Scientist: The target is small ribosomal subunit protein uS11 from Listeria monocytogenes serovar 1/2a: MARKTNTRKRRVKKNIESGIAHIRSTFNNTIVMITDTHGNALAWSSAGSLGFKGSRKSTPFAAQMAAESAAKSAQEHGLKTLEVTVKGPGSGREAAIRALQAAGLEVTAIKDVTPVPHNGCRPPKRRRV

The starting binder is an antibody Fv: VH: QVQLVQSGAEVKKPGASVKVSCKASGYSFLYHPTHWVRQAPGQGLEWMGRIFPKGGATKYAPRLQDRVTMTRDTSTSTVYMELSSLRSEDTAVYYCARLDPVSRDYWGQGTTVTVSS VL: DVVMTQSPLSLPVTLGQPASISCKSSQSIDQDDGFKTLNWFQQRPGQSPRRLIYWISNRASGVPDRFSGSGSGTDFTLKISRVEAEDVGVYYCMQGDEDLYTFGQGTRLEIK

This is the structural model for those sequences.
């Protein structure tokens, strides 16, 4: 049976084994976006989107949960390995990285980057508060 | 394949409560919020709230927060939405959904709740 | 709470012609982290809603390129470059992905 190409023109299953996790850590939130190597979004989560409130959105636990959620979504696309880019001062960025690894993704590199140029789905800058 | 299967239609009297179930399969239930959205006949969509099954954290629409409760049973991958003190304006189709702007949305089939005397 | 106001509420369009739907928020929806939380949904008659656009201008998977989104601040637009019969339905903007979700009241698109 044909299983990989989705030959029925359905795009349902992406088989993208390598990607980039973009972790944005602010004083108010931790955001985890996972893209393929070309920057196309595969998965996204944040402490806020999971229901954490106020200062709890910037805790290591909330960061862990956001990373786990994004990782599970990315694994639905077949993701196995990641490079990680990290931006921002928040305390949850290490917890997010560890959560990606604990979910079973192989982290091959970690970069602290600012800024990350692009449009739309990339957070090119952070509010200064 | 991802599925969200909801419980069947309900007819209720004003003042009663209703509890709608939403059973998830085909994905990591614990790690994705489940949302509830309702639609009264001929009306628009109204977001009611969401629950994150790992830990049970909830967020409710302010308009409903005094009457809505969302819970889950992790052993059966099921979310419940309970709406109390029902009124005729609560007559609607109630949807559960996994909403993910980047990946994909999945919607339950909808549950019709009719509140009438 | 952010209020999302759509116009028009009813939009009759000739088949093959463009359509444009406006959505205005009561306050800027740019998040502290630069995140853009504006989405567009389509609901065809008798069906559950379908996401068309996420984060202002990104088409969801499987959405035809005749649909496009734009805007910033408080003003957002969904455009259909060439309306087809299958486009009949109600279109909703929605803000949210971080806290509260809010739908606009909907725009009914009909073929005249």
């Amino acid at each position: 049976m044909a299983r990989k190409t989705n030959t029925r023109k359905r795009r349902v299953k992406k088989n993208i084994e390598s990607g980039i996790a973009h972790i944005r850590s602010t004083f108010n939130n931790t955001i985890v976006m996972i893209t393929d190597t070309h920057g196309n979004a595969l998965a996204w989560s944040s402490a806020g989107s999971l229901g954490f409130k106020g200062s709890r959105k910037s805790t290591p636990f909330a960061a862990q949960m956001a990373a786990e959620s994004a990782a599970k979504s990315a694994q639905e696309h077949g993701l196995k390995t990641l490079e990680v880019t990290v931006k921002g001062p928040g305390s949850g960025r290490e917890a997010a990285i560890r959560a990606l690894q604990a979910a079973g993704l192989e982290v091959t590199a970690i970069k602290d980057v600012t800024p990350v140029p692009h449009n739309g789905c990339r957070p090119p800058k952070r509010r200064r508060v | 394949q991802v599925q969200l299967v909801q419980s069947g239609a309900e007819v209720k009297k004003p003042g009663a409560s209703v509890k709608v179930s939403c059973k998830a399969s085909g994905y990591s239930f614990l790690y994705h919020p489940t949302h509830w959205v309702r639609q009264a006949p001929g009306q628009g969509l109204e977001w009611m709230g969401r629950i994150f099954p790992k830990g049970g954290a909830t967020k409710y629409a302010p308009r409903l927060q005094d009457r809505v409760t969302m819970t889950r049973d992790t052993s059966t991958s099921t979310v419940y939405m309970e709406l109390s003190s029902l009124r005729s304006e609560d007559t609607a189709v109630y949807y559960c959904a996994r909403l993910d702007p980047v990946s994909r949305d999945y919607w339950g089939q909808g549950t019709t709740v009719t509140v009438s005397s | 709470d952010v209020v999302m106001t759509q116009s028009p509420l009813s939009l009759p369009v000739t088949l093959g012609q463009p359509a444009s739907i406006s959505c205005k928020s009561s306050q800027s929806i740019d998040q502290d982290d630069g995140f853009k939380t504006l989405n567009w949904f389509q609901q065809r008659p008798g069906q559950s809603p379908r996401r068309l656009i996420y984060w202002i201008s990104n088409r969801a998977s499987g959405v035809p390129d005749r649909f496009s989104g734009s805007g910033s601040g408080t003003d957002f637009t969904l455009k259909i470059s060439r309306v087809e019969a299958e486009d009949v339905g109600v279109y909703y903007c929605m803000q949210g992905d971080e806290d509260l979700y809010t739908f606009g009241q909907g725009t009914r698109l009909e073929i005249k």

Where do they meet?

Colleague: VH lies against the target's helical residues Leu50, Met65, Glu68, Lys72, Ser73 and Glu76. VL and the third VH loop gather around Trp44, on a target strand. Numbering is sequential along each chain, and residues without VH or VL are the target's. All structures and outcomes here are computed, not measured.

Scientist: Should the mutant with VH p.His32Phe, VL p.Asp30Val and VL p.Asp32Glu bind worse than the start?

Colleague: No, it is predicted to bind better, and becomes the reference for further mutations. The pose shifts, with VH Phe32 lying against Lys72 and Ser73 as the histidine does. Neither VL position makes a lasting contact. A less polar ring may suit the lysine's hydrocarbon stem, but its contribution is not isolated.

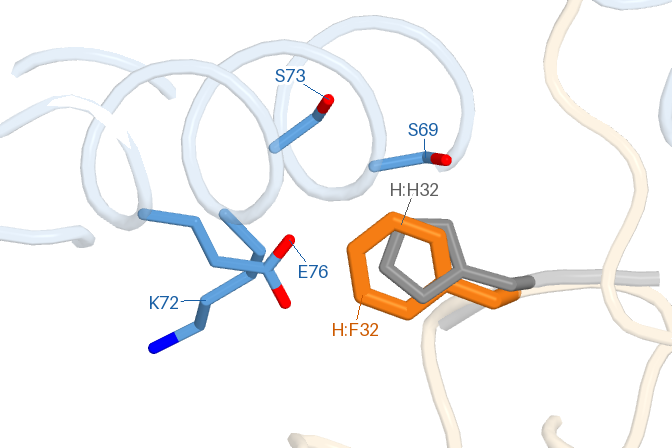
VH p.His32Phe near Lys72 and Ser73, with the old side chain gray, the new one orange and target residues blue. Dashes in these pictures mark polar contacts in a single prediction; only those that persist from model to model count as bonds in the text.

Scientist: Are VH p.Arg98Asn and VL p.Glu98His likely to reinforce the interaction?

Colleague: No, it is predicted to be severely undermined. In the reference, VH Arg98 forms a salt bridge with Glu76, and VL Glu98 hydrogen-bonds to Asn29 and Ser46. The mutant has no reliable pose, perhaps because those polar anchors are gone.

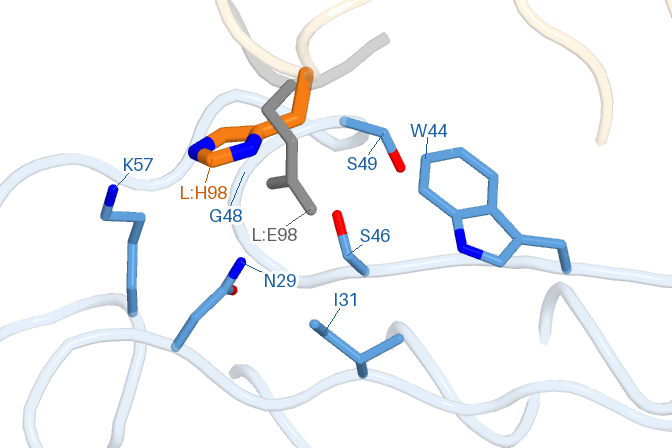
VL p.Glu98His with target Asn29, Trp44 and Ser46.

Scientist: Do VH p.Phe32Thr, VL p.Gln31Glu and VL p.Trp55Met damage the interface?

Colleague: Yes, predicted binding suffers. VH Thr32 loses Lys72 and Ser73, while VL Met55 keeps Met33 but loses Trp44. A new backbone hydrogen bond from VL Glu31 to Arg24 apparently cannot make up for the missing rings.

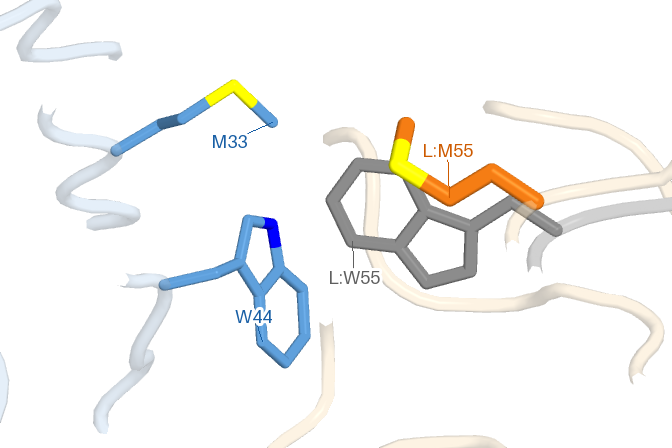
VL p.Trp55Met with target Met33 and Trp44.

Scientist: With VH p.Ala57Leu, would the binder hold on more firmly?

Colleague: Yes, a firmer hold is predicted. The alanine only grazes Leu50 and Gly51, whereas leucine rests against Gly51 and Phe52 in a target loop. The longer nonpolar side chain probably covers surface that alanine cannot reach. This mutant becomes the reference.

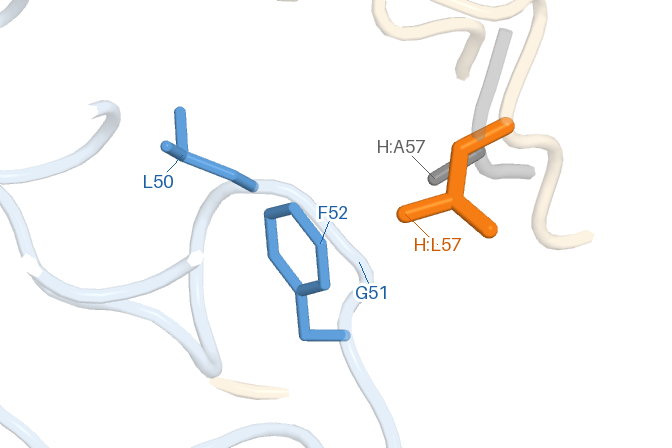
VH p.Ala57Leu with target Leu50, Gly51 and Phe52.

Scientist: Should we expect worse binding from VH p.Pro33Ile with VH p.Lys54Arg?

Colleague: Yes, it is modelled as worse than the reference. VH Ile33 still meets Leu50, and VH Arg54 keeps Met65 while adding a salt bridge to Glu68. These contacts do not explain the decline, though the shifted pose separates VH Pro101 from Trp44.

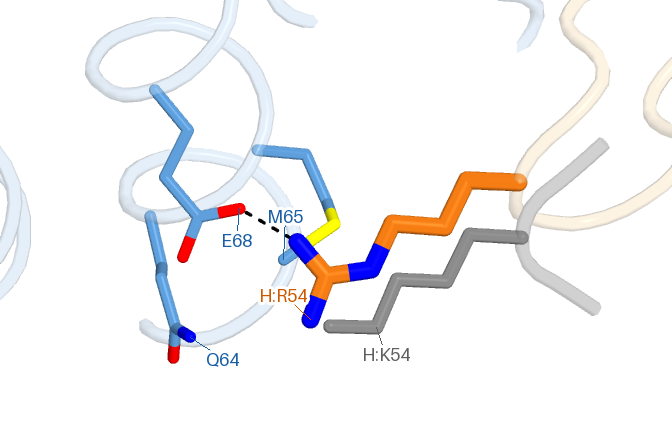
VH p.Lys54Arg with target Met65 and Glu68.

Scientist: Is the interaction likely to be strengthened by VH p.Phe52Met, VH p.Asp100Trp and VL p.Trp55Val?

Colleague: No, it is expected to weaken. VH Trp100 keeps a hydrogen bond to Ser73 and adds packing from Trp44 across to Ser69, and VH Met52 retains Leu50 and Met65. However, VL Val55 loses Met33, and VH Pro101 comes off Trp44. The added bulk may displace useful contacts.

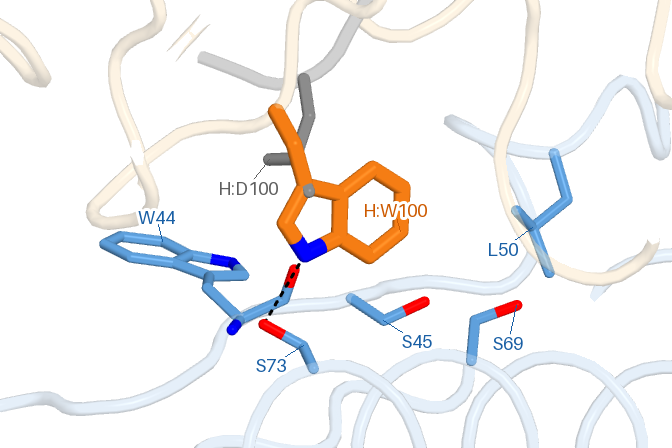
VH p.Asp100Trp with target Trp44, Leu50, Ser69 and Ser73.

Scientist: Can you tell me whether VH p.Leu57Ile and VH p.Pro101Lys harm the interface?

Colleague: Predicted binding holds, and the reference stays. VH Ile57 still covers target Gly51 and Phe52, and VH Lys101 takes over the proline's contact with Trp44. Both plausibly offer similar hydrocarbon surface.

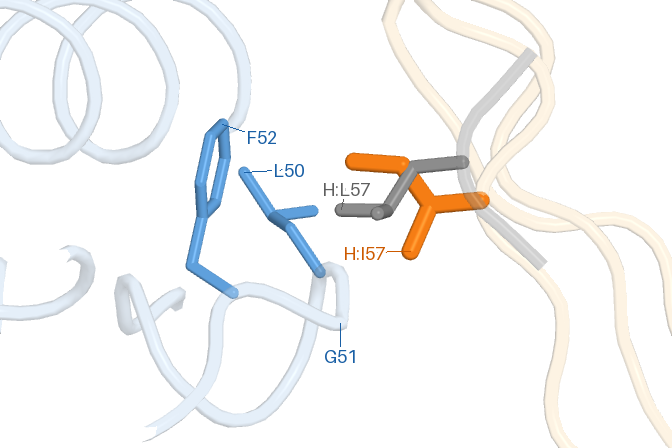
VH p.Leu57Ile with target Gly51 and Phe52.

Scientist: Would VH p.Tyr31Asp with VL p.Glu32Tyr give a firmer grip?

Colleague: No, the predicted grip is far weaker. VH Tyr31 normally lies against Glu68 and Lys72, and VL Glu32 hydrogen-bonds to Asn28. Aspartate removes a ring and might repel Glu68, but the mutant's pose is too uncertain to confirm that.

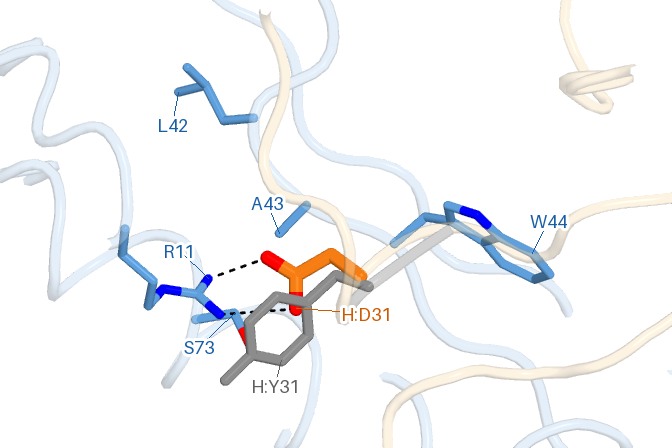
VH p.Tyr31Asp with target Arg11, Trp44 and Ser73, the old binder laid onto the new pose.

Scientist: Should a mutant carrying VH p.Pro33Met, VL p.Glu32Thr and VL p.Phe35Ile bind worse?

Colleague: No, it is predicted to roughly match the reference, which stays. VH Met33 adds Ser49 to the contact with Leu50. Meanwhile VL Thr32 loses the bond to Asn28, and VL Ile35 gives up close packing with Ile31 and Trp44. Gains and losses may cancel.

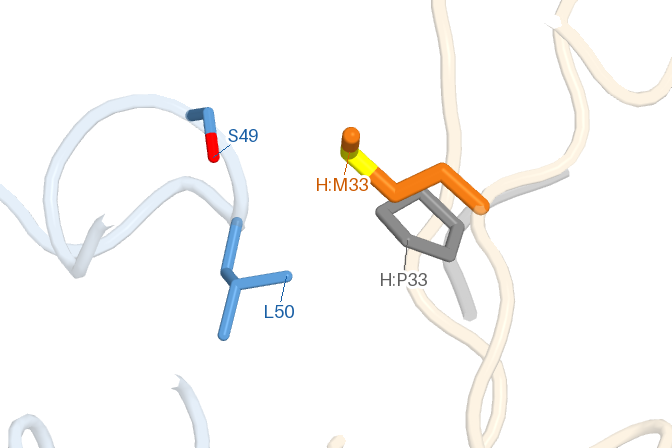
VH p.Pro33Met with target Ser49 and Leu50.

Scientist: Are VH p.Val102Tyr, VH p.Ser103Val and VL p.Glu98Leu likely to reinforce binding?

Colleague: No, a large loss is predicted, with no trustworthy pose. VH Val102 fits against Ala41 through Trp44, where tyrosine may be too big. The other mutations remove groups that hydrogen-bond, from VH Ser103 to Ser73 and from VL Glu98 to Asn29, Ser46 and the Ser49 backbone.

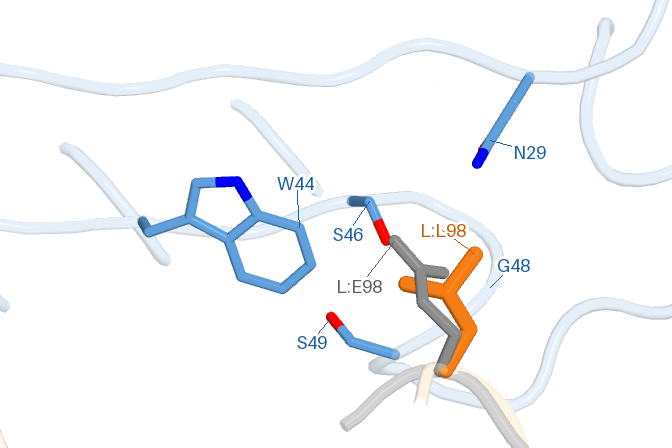
VL p.Glu98Leu with target Asn29, Ser46 and Ser49.

Scientist: Does VH p.Arg104Asn with VL p.Thr37Tyr damage the interface?

Colleague: No, predicted binding benefits slightly, making this the reference. Neither old side chain touches the target consistently. Now VL Tyr37 meets Trp44, and VH Asn104 brushes Arg11 and Val12. Either aromatic packing or less positive charge near Arg11 could help.

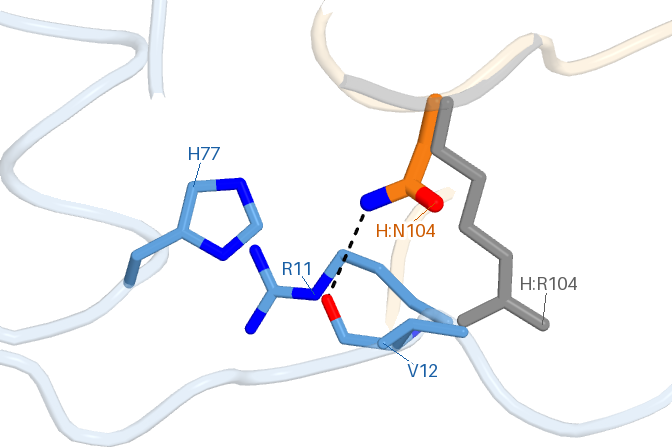
VH p.Arg104Asn with target Arg11 and Val12, the old binder laid onto the new pose.

Scientist: Would the binder hold more tightly with VH p.Phe52Ile and VL p.Asp97Leu?

Colleague: No, it is expected to hold far less tightly. In the reference, VH Phe52 spans Leu50 and Met65, and VL Asp97 sits against Trp44. The replacements may fit those surfaces poorly, but there is no dependable pose to inspect.

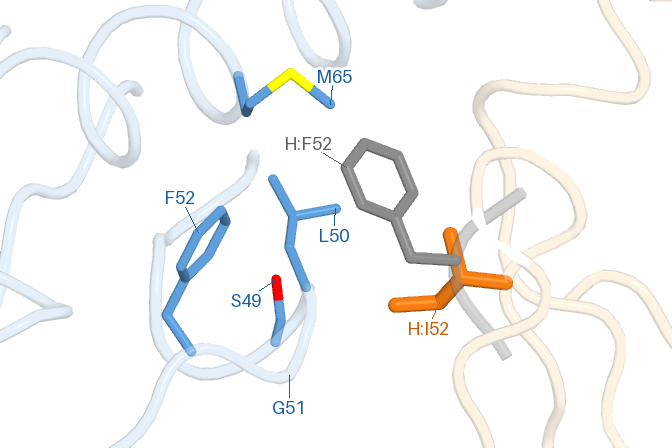
VH p.Phe52Ile with target Leu50 and Met65.

Scientist: Should VH p.Ser103Thr, VH p.Tyr106Gln and VL p.Asp97Trp make binding worse?

Colleague: Yes, far worse in the prediction. VH Thr103 loses the serine's hydrogen bond to His77, VH Gln106 loses Arg11, and VL Trp97 fails to keep the aspartate's contact with Trp44. A larger side chain does not guarantee more contact.

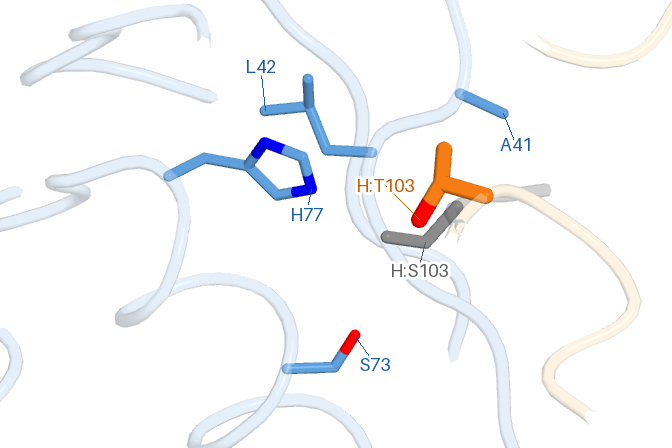
VH p.Ser103Thr with target Ala41, Leu42 and His77.

Scientist: Is the interaction likely to gain from VL p.Gln31Ser and VL p.Ala60Leu?

Colleague: No, the computed interaction stays about as it is, and the reference stands. From positions with no regular contact, VL Ser31 skims Arg127 and VL Leu60 reaches Arg11. These loop contacts may be too peripheral to matter.

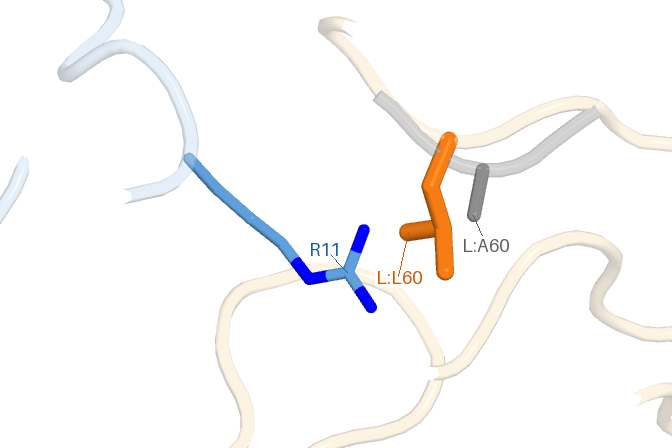
VL p.Ala60Leu with target Arg11.

Scientist: Does VL p.Ala60Phe alone hurt the interface?

Colleague: No, binding is expected to hold, so the reference is unchanged. Unlike alanine, the ring reaches Lys9. Again, extra packing near the target's amino terminus seems to add little.

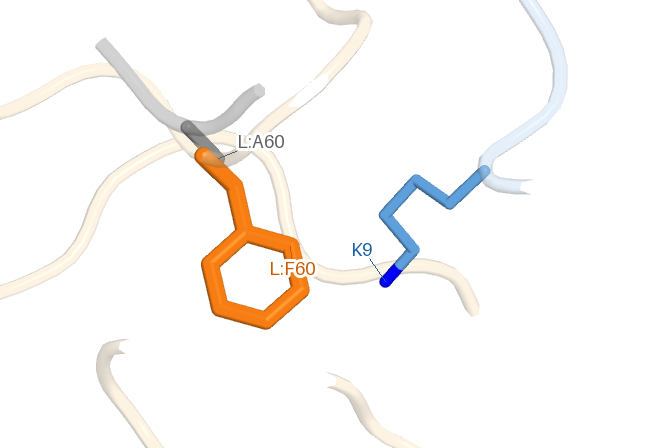
VL p.Ala60Phe with target Lys9.

Scientist: Would VH p.Lys59Glu, VH p.Pro101Tyr and VL p.Glu98Trp tighten the hold?

Colleague: No, the modelled hold is much looser, with no credible pose. Reversing the charge of VH Lys59 could relieve repulsion from Lys53. But VL Trp98 lacks the carboxylate that bonds to Asn29 and Ser46, and VH Tyr101 might crowd Trp44, where the proline rests.

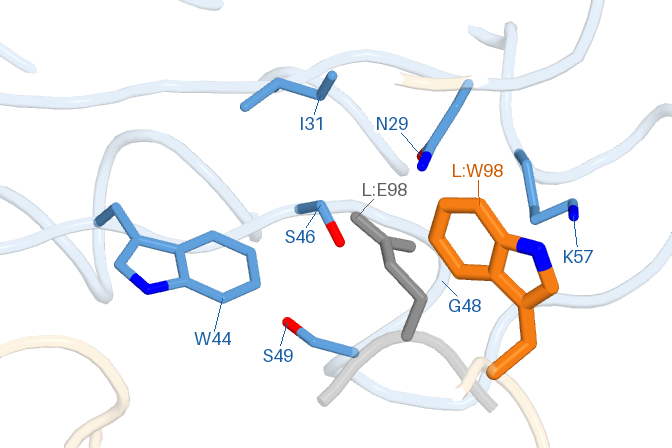
VL p.Glu98Trp with target Asn29, Trp44 and Ser46.

Scientist: Should the mutant with VH p.Asp100Asn, VH p.Ser103His and VH p.Asp105Trp bind worse?

Colleague: Yes, it is predicted to fall below the reference. VH His103 keeps a hydrogen bond to His77 and adds one to the Leu42 backbone, while VH position 105 remains without a stable contact. However, VH Asn100 loses the bond to Ser73, and VH Val102 leaves Trp44, which may outweigh the gain.

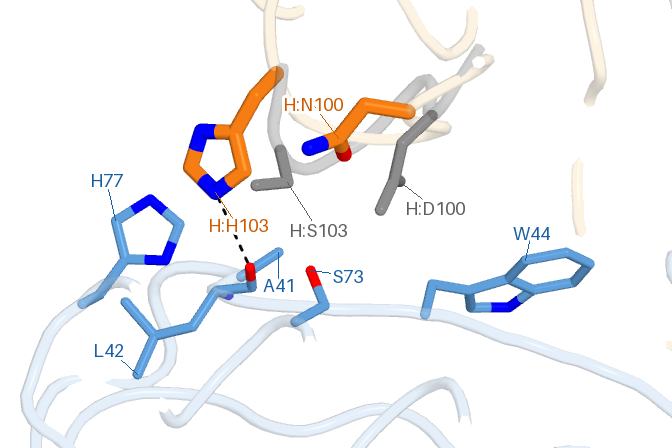
VH p.Ser103His and VH p.Asp100Asn with target Leu42, Ser73 and His77.

Scientist: Are VH p.Tyr31Gln, VH p.Lys54His and VL p.Glu32Tyr likely to reinforce the interaction?

Colleague: No, it is predicted to weaken greatly, and the pose is unresolved. In the reference, VH Tyr31 lies along Glu68 and Lys72, VH Lys54 pairs with Glu68, and VL Glu32 hardly reaches Asn28. Losing the grip on that helix is a plausible cause. Yet both mutants lacking VH Tyr31 also carry VL Tyr32, so the effects cannot be separated.

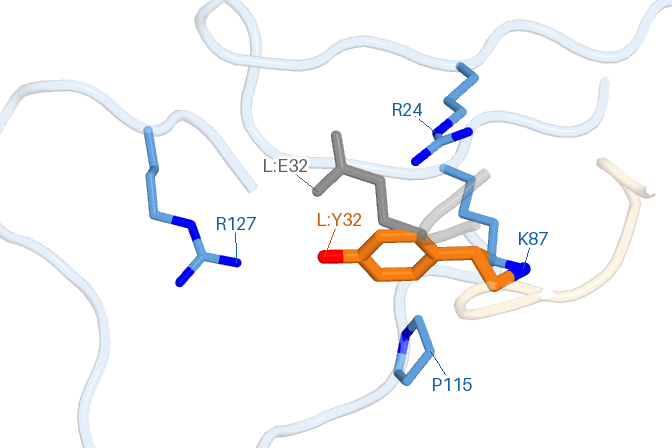
VL p.Glu32Tyr with target Arg24, Lys87 and Arg127, the old binder laid onto the new pose.

Scientist: Which design ranks highest overall?

Colleague: The one carrying p.His32Phe, p.Ala57Leu and p.Arg104Asn in VH, with p.Asp30Val, p.Asp32Glu and p.Thr37Tyr in VL. It is predicted to bind far better than the start, and its interface is modelled with confidence. Its sequence is: VH: QVQLVQSGAEVKKPGASVKVSCKASGYSFLYFPTHWVRQAPGQGLEWMGRIFPKGGLTKYAPRLQDRVTMTRDTSTSTVYMELSSLRSEDTAVYYCARLDPVSNDYWGQGTTVTVSS VL: DVVMTQSPLSLPVTLGQPASISCKSSQSIVQEDGFKYLNWFQQRPGQSPRRLIYWISNRASGVPDRFSGSGSGTDFTLKISRVEAEDVGVYYCMQGDEDLYTFGQGTRLEIK

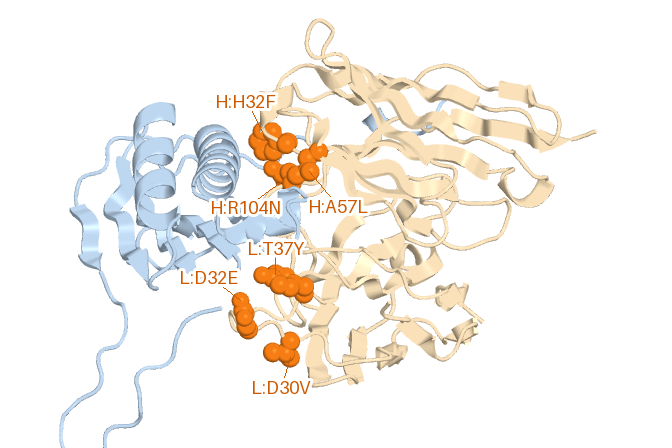
The whole final complex, with the target pale blue, the binder pale orange and side chains that differ from the start as orange spheres.

Scientist: What does this target want from a binder?

Colleague: The predictions favor aromatic rings at VH 31 and 32 against the Lys72 helix, and at VH 52 over Leu50 and Met65. They favor a larger aliphatic side chain at VH 57, where leucine gives the only gain traced to a single mutation. Around Trp44, they favor compact VH Val102 and VL Asp97 alongside aromatic VL Trp55 and perhaps VL Tyr37.

The favored polar pairings are VH Arg98 with Glu76, VH Asp100 with Ser73, VH Ser103 with His77, and VL Glu98 with Asn29 and Ser46. Most of this is inferred from combined mutations. The predictions give little reason to enlarge VL 60, and they argue against shrinking VL Trp55 or adding bulk at the expense of existing contacts. Above all, they argue against replacing VL Glu98, since every mutant without it is expected to bind far worse.